# Designing a nanobody against a CdiI immunity protein

The surface our binder covers is a mostly helical patch on a CdiI immunity protein domain-containing protein from Burkholderiales. It brings together a stretch near the start of the chain, one from the middle and one near the end, mixing charged side chains with leucines and alanines.

Here is the target: MPTIISKGQQQFPDLAAFIGGWFHQDFDIHGNSLEEVVAAFKAESDAALVAPLVDDIDAFLATGDEGMEERFQDIFRPDIIPTSFRPTTRAFLLAVREALVAGPG

And here is the starting nanobody: QWQLVESGGGLVQAGGSLRLSCTASGFTLSLYLAGWYRQTAGNEREWVAFISATGRTTYADSVKGRFTISRDNAKNTVYLQMNSLKPEDTAVYYCATIEIANLEVPFYWGQGTPVTVSS

Co-folded model of the target and the binder:
Amino acid sequence: MPTIISKGQQQFPDLAAFIGGWFHQDFDIHGNSLEEVVAAFKAESDAALVAPLVDDIDAFLATGDEGMEERFQDIFRPDIIPTSFRPTTRAFLLAVREALVAGPG
Amino acid sequence: QWQLVESGGGLVQAGGSLRLSCTASGFTLSLYLAGWYRQTAGNEREWVAFISATGRTTYADSVKGRFTISRDNAKNTVYLQMNSLKPEDTAVYYCATIEIANLEVPFYWGQGTPVTVSS
């Protein structure tokens, strides 16, 4: 039986999948820091998923800073609040973005 | 002198269509996240539709299925095709580009093009 997906989740599909799959209640199996979780995503996922995810992060940030925490909660309904990792939802998303585009080294 | 110029707004009856255009000068529009916002009197600007540098499109829930954003790189122009218009779509529509390094506000704004949808 299919679950009705909110139209908000349809707006940012790759970001929704990323938050739901990698920052759920069991996120610590991927690492103890935001950067470790992103590194695990990059190691376990098709490299082609990075660009669409970055696009969704950028588009979500562009929706505006006003009410961003409430908008994030409404759209993605995350298990773990972004402010568990950074002072604001914006700072969390910018840190994720930076980790996604960082090269191997 | 970098500019964004919107055009195509006007008065239309409910159920009708309009096509908004936004032409950039002084910079290459397709290198940036670009899109449309709208604002009604007494309210904050709200996003409507974005097109990314890679060509991915994203729509606000209230317009999905009715509005289409597209880009013509040769004309340095982004478009918003608005179909099945409703009175609640009445607003001033703004074109914008967003630079990722400065996400607090869009990097450039146009002056806006008013759209009125009569019932």

All the structures and binding effects we discuss are computed, not measured. Residues are numbered sequentially along each chain, rather than by an antibody scheme. In each round, a script makes replacements in the baseline, our best binder so far.

1. A101K on the binder: predicted binding is up against the starting design. The starting nanobody has no reliable placement on the target, whereas this variant settles into one. Yet Lys101, in the binder's CDR3 loop, makes no lasting contact with the target, so the contacts don't explain the gain. This becomes our baseline.

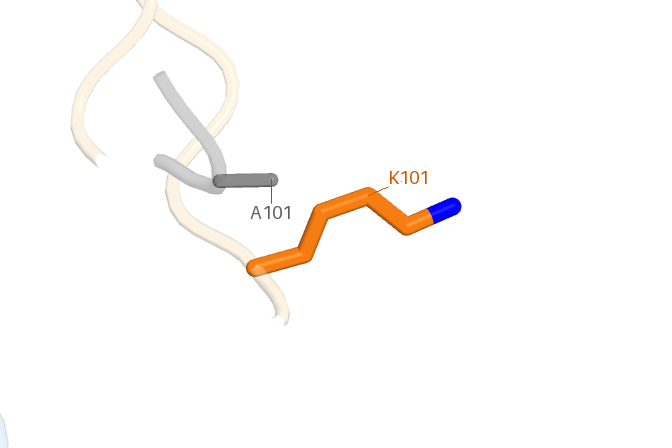
A101K, with the old side chain gray and the new one orange; target residues, blue when drawn, are too distant to appear. Here and below, any dashes link polar atoms that lie close in one sampled model; the text follows the consensus of the predictions, so the two can differ.

2. Owing to F50S/T54H/I100D/L103M, the modelled complex weakens sharply. In the baseline, CDR2's Phe50 covers target Ala59, Ala62 and Thr63, and its Thr54 hydrogen-bonds to target Asp55. In CDR3, Ile100 lies against target Asp58, Leu61 and Arg97, and Leu103 against target Leu94 and Glu98. The variant cannot be placed reliably. Losing the ring and bringing an acid near target Asp58 are both plausible causes. We keep the baseline.

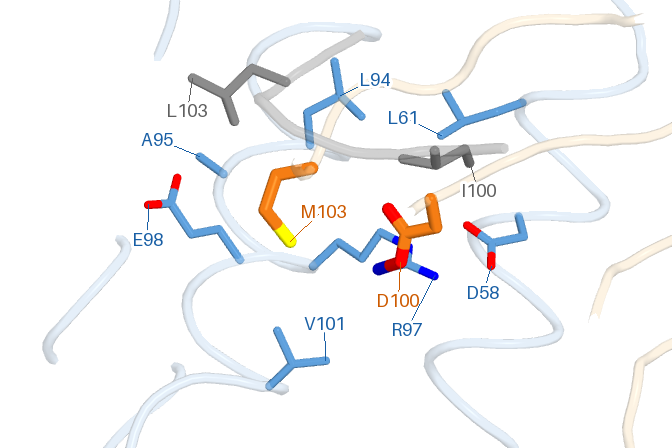
I100D/L103M beside target Asp58, Leu61, Leu94, Arg97 and Glu98.

3. Predicted affinity for the S52A/R56K/E99D/F107Y variant goes down. In CDR2, Ala52 gives up serine's hydrogen bond to target Asp55. Binder Lys56 keeps arginine's salt bridges to target Asp14 and Asp56, but loses its bond to the target's Pro52 backbone. In CDR3, Tyr107 lets go of target Ala62, while position 99 has no steady contact either way. Several small losses may add up, and the baseline stands.

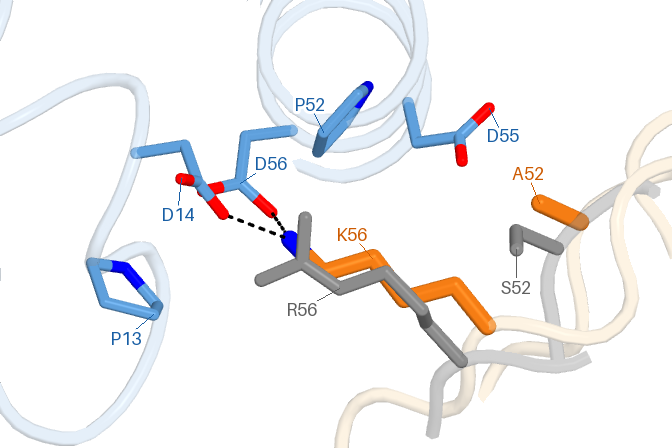
S52A/R56K with target Asp14, Pro52, Asp55 and Asp56.

4. Swapping in R56K/I100R/F107Y is expected to leave the nanobody a much weaker binder. No dependable complex emerges. The previous variant still docked with Lys56 and Tyr107, so suspicion falls on binder Arg100, which puts a positive charge where isoleucine rested against target Leu61 and the positively charged Arg97. Nothing is carried forward.

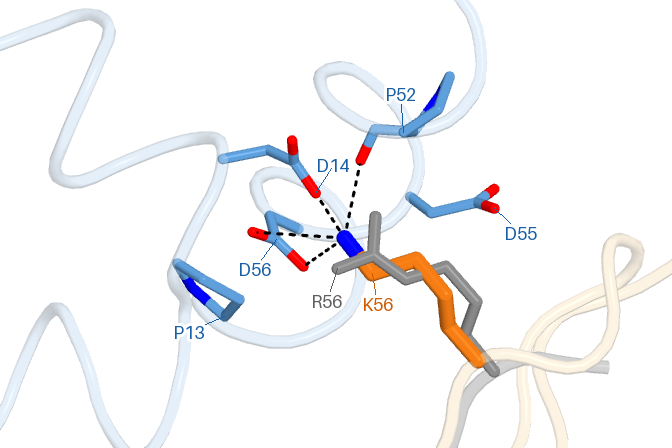
R56K near target Asp14, Pro52 and Asp56.

5. With F50Q/T54K/V105E, affinity for the target is predicted to decrease steeply. The nanobody loses its defined position. In the baseline, CDR3's Val105 nestles against target Leu61 and Leu94, where a glutamate would probably be costly to bury. The binder also gives up its Phe50 ring and Thr54 hydroxyl, so we can't single out a cause. The baseline stays.

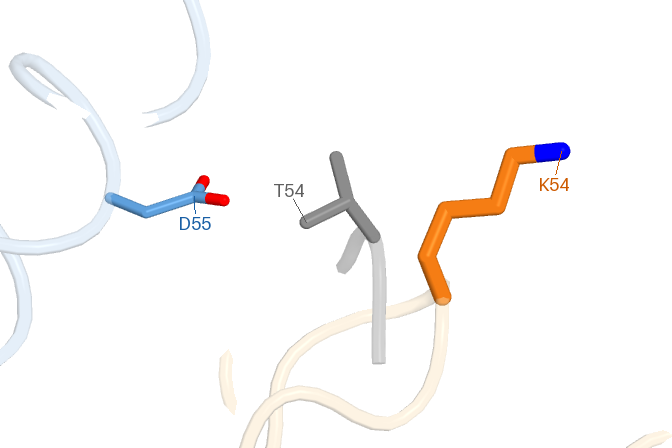
T54K beside target Asp55, with the variant laid onto the earlier design's pose.

6. The computed affinity of the L33R/R56K/T58D variant, set against the baseline, comes out far behind. Leu33, in CDR1, had touched target Asp58 and Ala59, and Thr58, in CDR2, had touched target Gln11 and Phe12. Now there is no credible docking. Charged groups may fit these close contacts poorly, even an arginine near an aspartate. We set the variant aside.

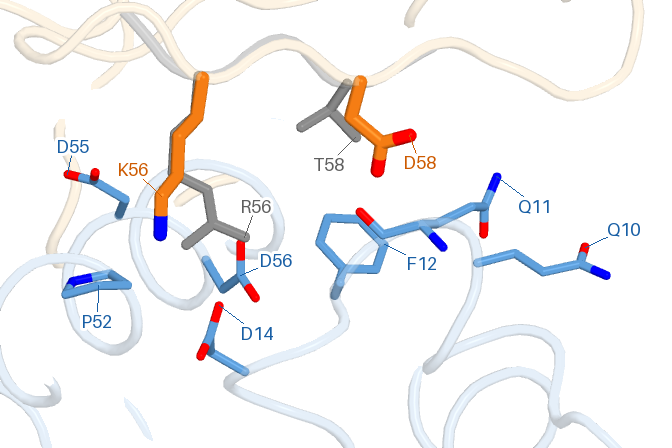
R56K/T58D overlaid on the earlier pose, with target Gln11, Phe12, Asp14 and Asp56.

7. F50V/S52K/I100Q on the binder: predicted binding is far down against the baseline. Valine shrinks the cover over target Ala59, Ala62 and Thr63, a long lysine replaces the small serine beside target Asp55, and glutamine brings a polar amide toward target Leu61. Any of these could explain why the variant finds no clear seat. None is kept.

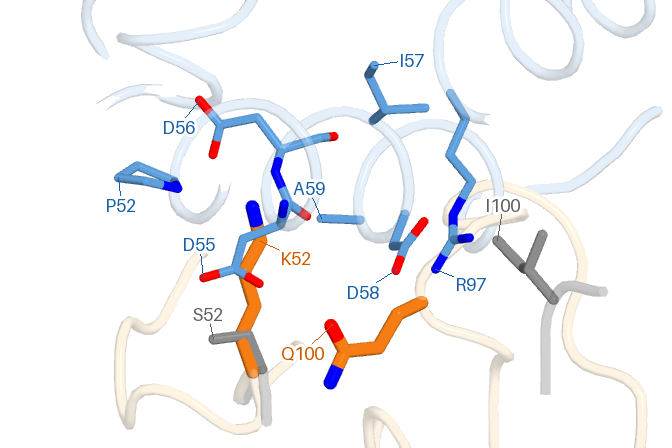
S52K/I100Q overlaid on the earlier pose, with target Asp55, Asp58 and Arg97.

8. Owing to S52N/Y59T/L103A, the complex is predicted to weaken greatly. Its arrangement becomes uncertain. Binder Ala103 is probably too short to reach target Leu94 and Glu98 as leucine did, and binder Asn52 may crowd target Asp55. CDR2's Tyr59 only grazed target Gln11, so its part is harder to judge. The baseline holds.

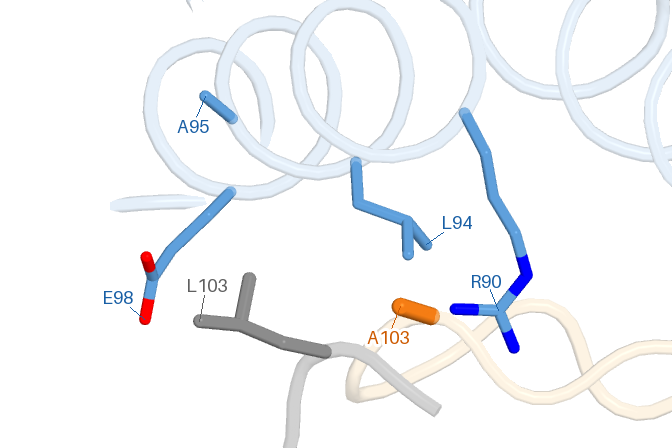
L103A overlaid on the earlier pose, with target Arg90, Leu94, Ala95 and Glu98.

9. Predicted affinity for the T54S/R56K/L103F variant goes up. Binder Ser54 preserves the hydrogen bond to target Asp55, and binder Lys56 preserves the links to target Asp14, Asp56 and the Pro52 backbone. Binder Phe103 meets target Leu94 and Glu98, just as leucine did. Its broader ring may cover them better, but with the partners unchanged, the contacts offer no clear explanation. All three replacements enter the baseline.

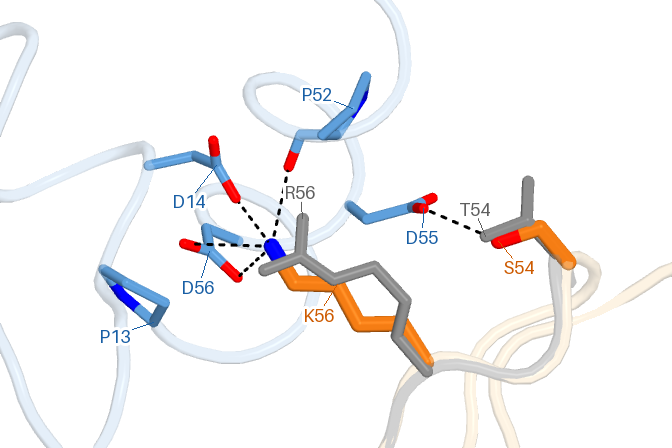
T54S/R56K with target Asp14, Pro52, Asp55 and Asp56.

10. Swapping in S54T/E104D/F107N is predicted to leave a far weaker binder. We get no trustworthy placement. Binder Thr54 bonded to target Asp55 in an earlier baseline, so it is unlikely to be the whole cause. The likelier causes lie in CDR3: removing the ring against target Ala62, or shortening Glu104, although that residue only brushes target Arg90. We keep the baseline.

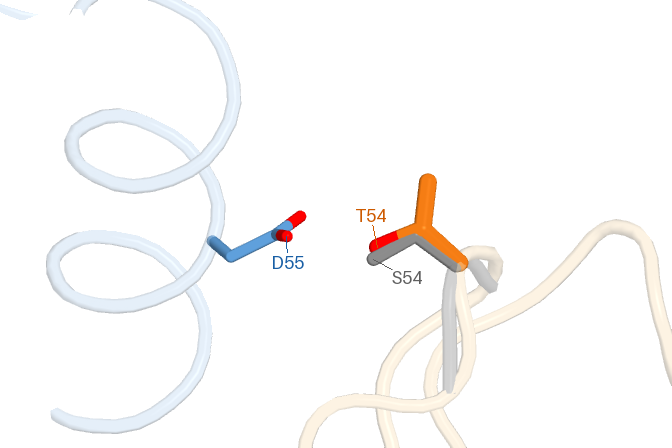
S54T overlaid on the earlier pose, beside target Asp55.

11. With T58S, affinity for the target is expected to decrease. Here we can read one replacement by itself. Binder Thr58 fits against target Gln11 and Phe12, and serine trades that fit for a hydrogen bond to the Gln11 backbone. The inference is that threonine's methyl group is worth more here than the new bond. Threonine stays.

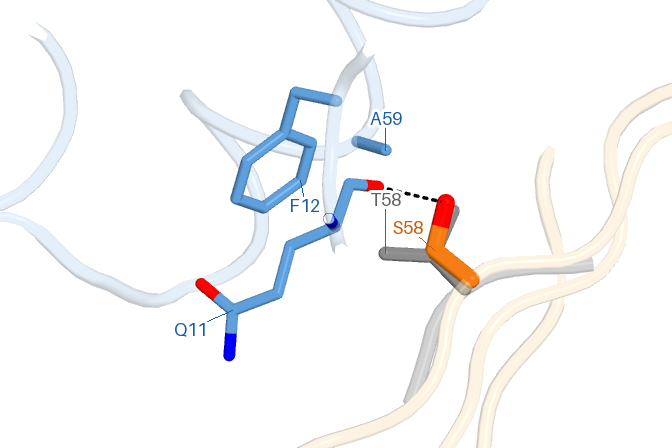
T58S with target Gln11, Phe12 and Ala59.

12. The modelled affinity of the K56R/F103L/V105L variant comes out far behind the baseline. No convincing complex forms. Binder Arg56 and Leu103 both belonged to an earlier baseline that docked, which points toward Leu105. Leucine branches farther from the backbone than valine, and that shape may sit badly against target Leu61 and Leu94. The variant is dropped.

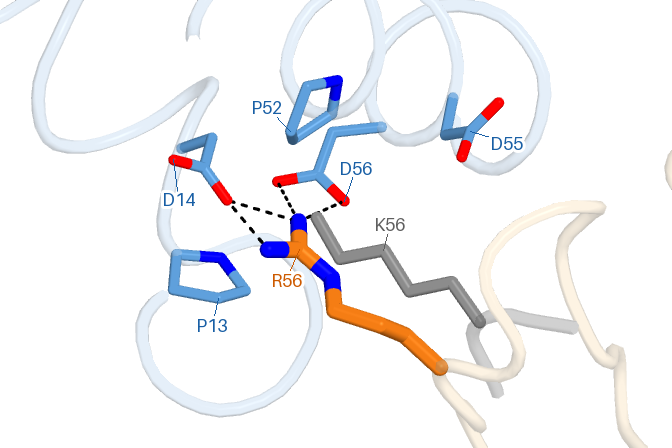
K56R near target Asp14, Pro52 and Asp56.

13. S52A/V105I/P106K on the binder: computed binding is up against the baseline. Binder Ile105 retains target Leu61 and Leu94 and also reaches Arg90. Isoleucine adds a carbon while keeping valine's branch near the backbone, which may be why it fits. Nearby, the binder's Asn102 backbone gains a hydrogen bond to target Glu98, and its Phe103 picks up target Ala95. Binder Ala52 still touches target Asp55, and position 106 still lacks a steady partner. The replacements go forward together.

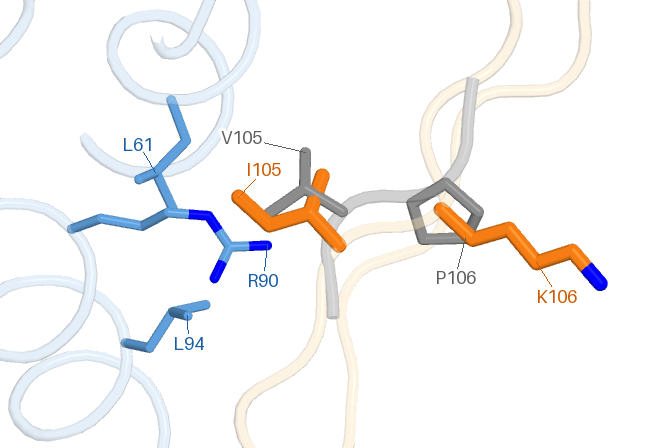
V105I/P106K with target Leu61, Arg90 and Leu94.

14. With L33G/T58I/I100V/I105V, the modelled complex stays about as strong as before. Binder Gly33 loses target Asp58 and Ala59, and binder Val100 loses Asp58 while holding target Leu61 and Arg97. Binder Ile58 adds target Ala59, and Val105 keeps isoleucine's partners. The binder's Lys56 trades target Asp14 for the Gln11 backbone. Gains and losses seem to cancel, and the baseline is unchanged.

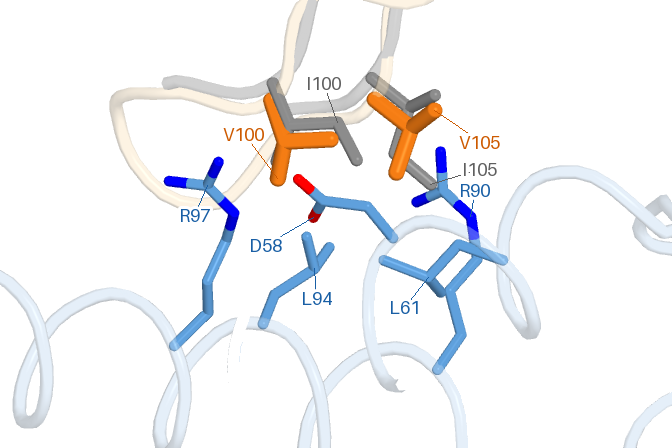
I100V/I105V with target Asp58, Leu61, Arg90, Leu94 and Arg97.

15. Predicted affinity for the F50V/K56R/F103L/F107I variant goes down. The binder's rings give way to smaller side chains: Val50 reaches only target Ala59, Leu103 loses target Ala95, and Ile107 loses target Ala62. Hydrogen bonds from the CDR3 backbone to target Glu98 disappear, as does the bond from binder position 56 to target Pro52. Thinner coverage of the helices is a reasonable explanation. We keep none of these.

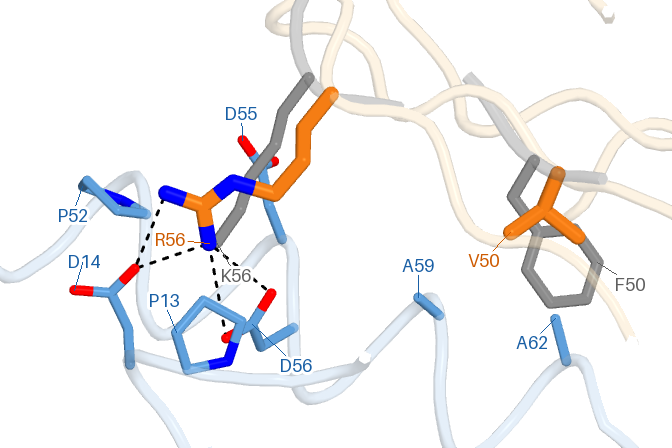
F50V/K56R with target Asp14, Pro52, Asp56, Ala59 and Ala62.

16. Swapping in I100L/F103T/F107H is expected to leave a weaker binder. Binder Leu100 touches only target Asp58, losing Leu61 and Arg97. Binder Thr103 leaves target Leu94, Ala95 and Glu98, and its backbone bonds to target Arg90 instead. Binder His107 adds a hydrogen bond to the target's Ala62 backbone, apparently too little to offset CDR3's lost grip. The baseline remains.

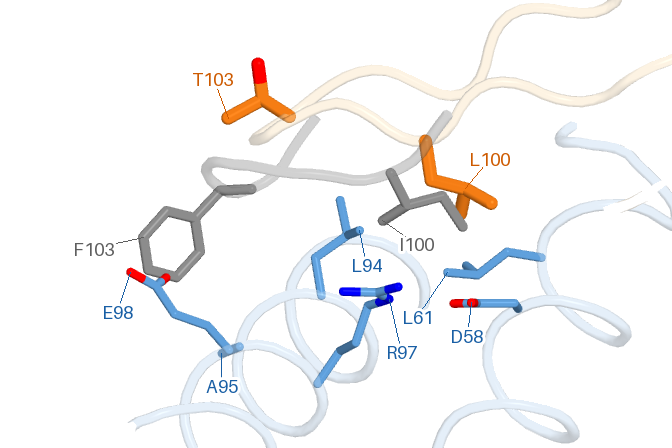
I100L/F103T with target Asp58, Leu61, Leu94, Arg97 and Glu98.

17. With L33Y/F50L/E104K, affinity is predicted to decrease sharply. Binder Tyr33 gains a hydrogen bond to the target's Asp55 backbone, but binder Leu50 loses target Thr63, and the unchanged Ile105 loses target Arg90 and Leu94. Binder position 104 only skims target Leu94, before and after. The bulkier tyrosine or the reversed charge may shift the loops, though the contacts don't fully account for so large a drop. We stay with the baseline.

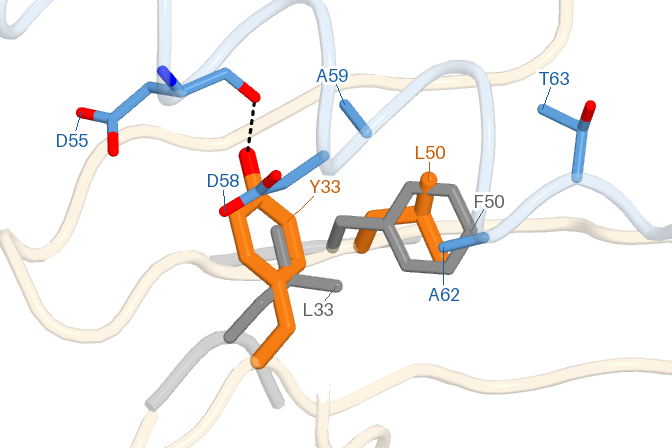
L33Y/F50L with target Asp55, Asp58, Ala59, Ala62 and Thr63.

18. The predicted affinity of the L29F/A53S/I98L/F107Y variant, set against the baseline, comes out ahead. CDR1's position 29 still has no steady contact, and CDR2's Ser53 just reaches target Asp55. In CDR3, Leu98 meets target Ala62 as isoleucine did, while Tyr107 only grazes Ala62 and its neighbours. Elsewhere, binder Trp47 moves from target Gln11 to Ala62, binder Phe50 from target Thr63 to Asp58, and binder Lys56 from target Asp14 to the Gln11 backbone. This suggests a resettled interface, for which no single replacement can take credit. All four are kept.

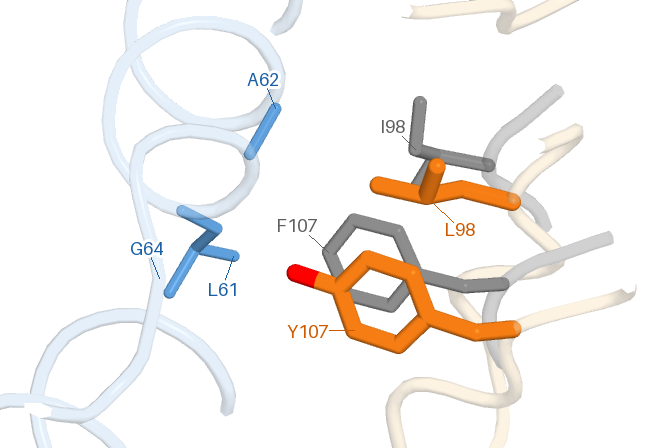
I98L/F107Y with target Leu61, Ala62 and Gly64.

That last variant is our best overall, and it is predicted to bind far better than the start. It carries L29F/S52A/A53S/T54S/R56K/I98L/A101K/L103F/V105I/P106K/F107Y.

Here is its sequence: QWQLVESGGGLVQAGGSLRLSCTASGFTFSLYLAGWYRQTAGNEREWVAFIASSGKTTYADSVKGRFTISRDNAKNTVYLQMNSLKPEDTAVYYCATLEIKNFEIKYYWGQGTPVTVSS

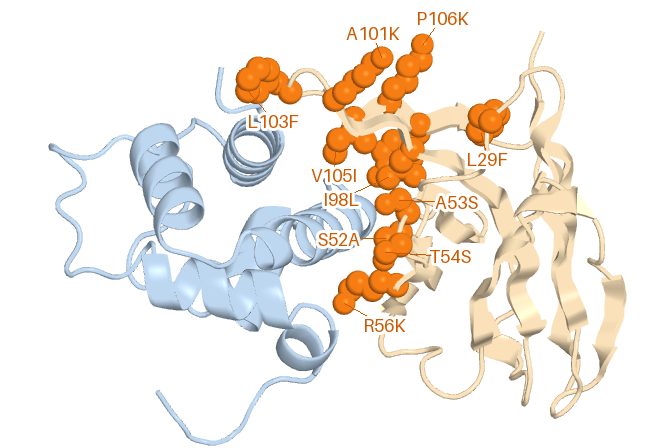
The whole final complex, with the target pale blue, the binder pale orange and the side chains that differ from the start as orange spheres.

So what does this target want? The predictions favor nonpolar cover over its helices. On the binder, that means an aromatic Phe50 over target Ala59 and Ala62, and another ring, Phe103, over target Ala95 and Glu98. At binder positions 100 and 105, around target Leu61, they favor isoleucine, with valine apparently tolerated. The binder's Leu98 and framework Trp47 also close around target Ala62, whose backbone accepts a hydrogen bond from framework Tyr37.

Along the acidic edge, the predictions favor a small residue at binder position 52, a hydroxyl at 54 for target Asp55, and a positive charge at 56 for target Asp56. Binder position 58 appears to need more nonpolar bulk than serine offers, and the CDR3 backbone should stay within hydrogen-bonding reach of target Arg97 and Glu98.

They disfavor designs with polar or charged side chains at binder positions 50, 100 and 105, leucine at 100 or 105, or a small residue at 103, though these warnings all come from grouped replacements. And on this surface, they suggest we avoid giving up a close nonpolar fit for an extra hydrogen bond.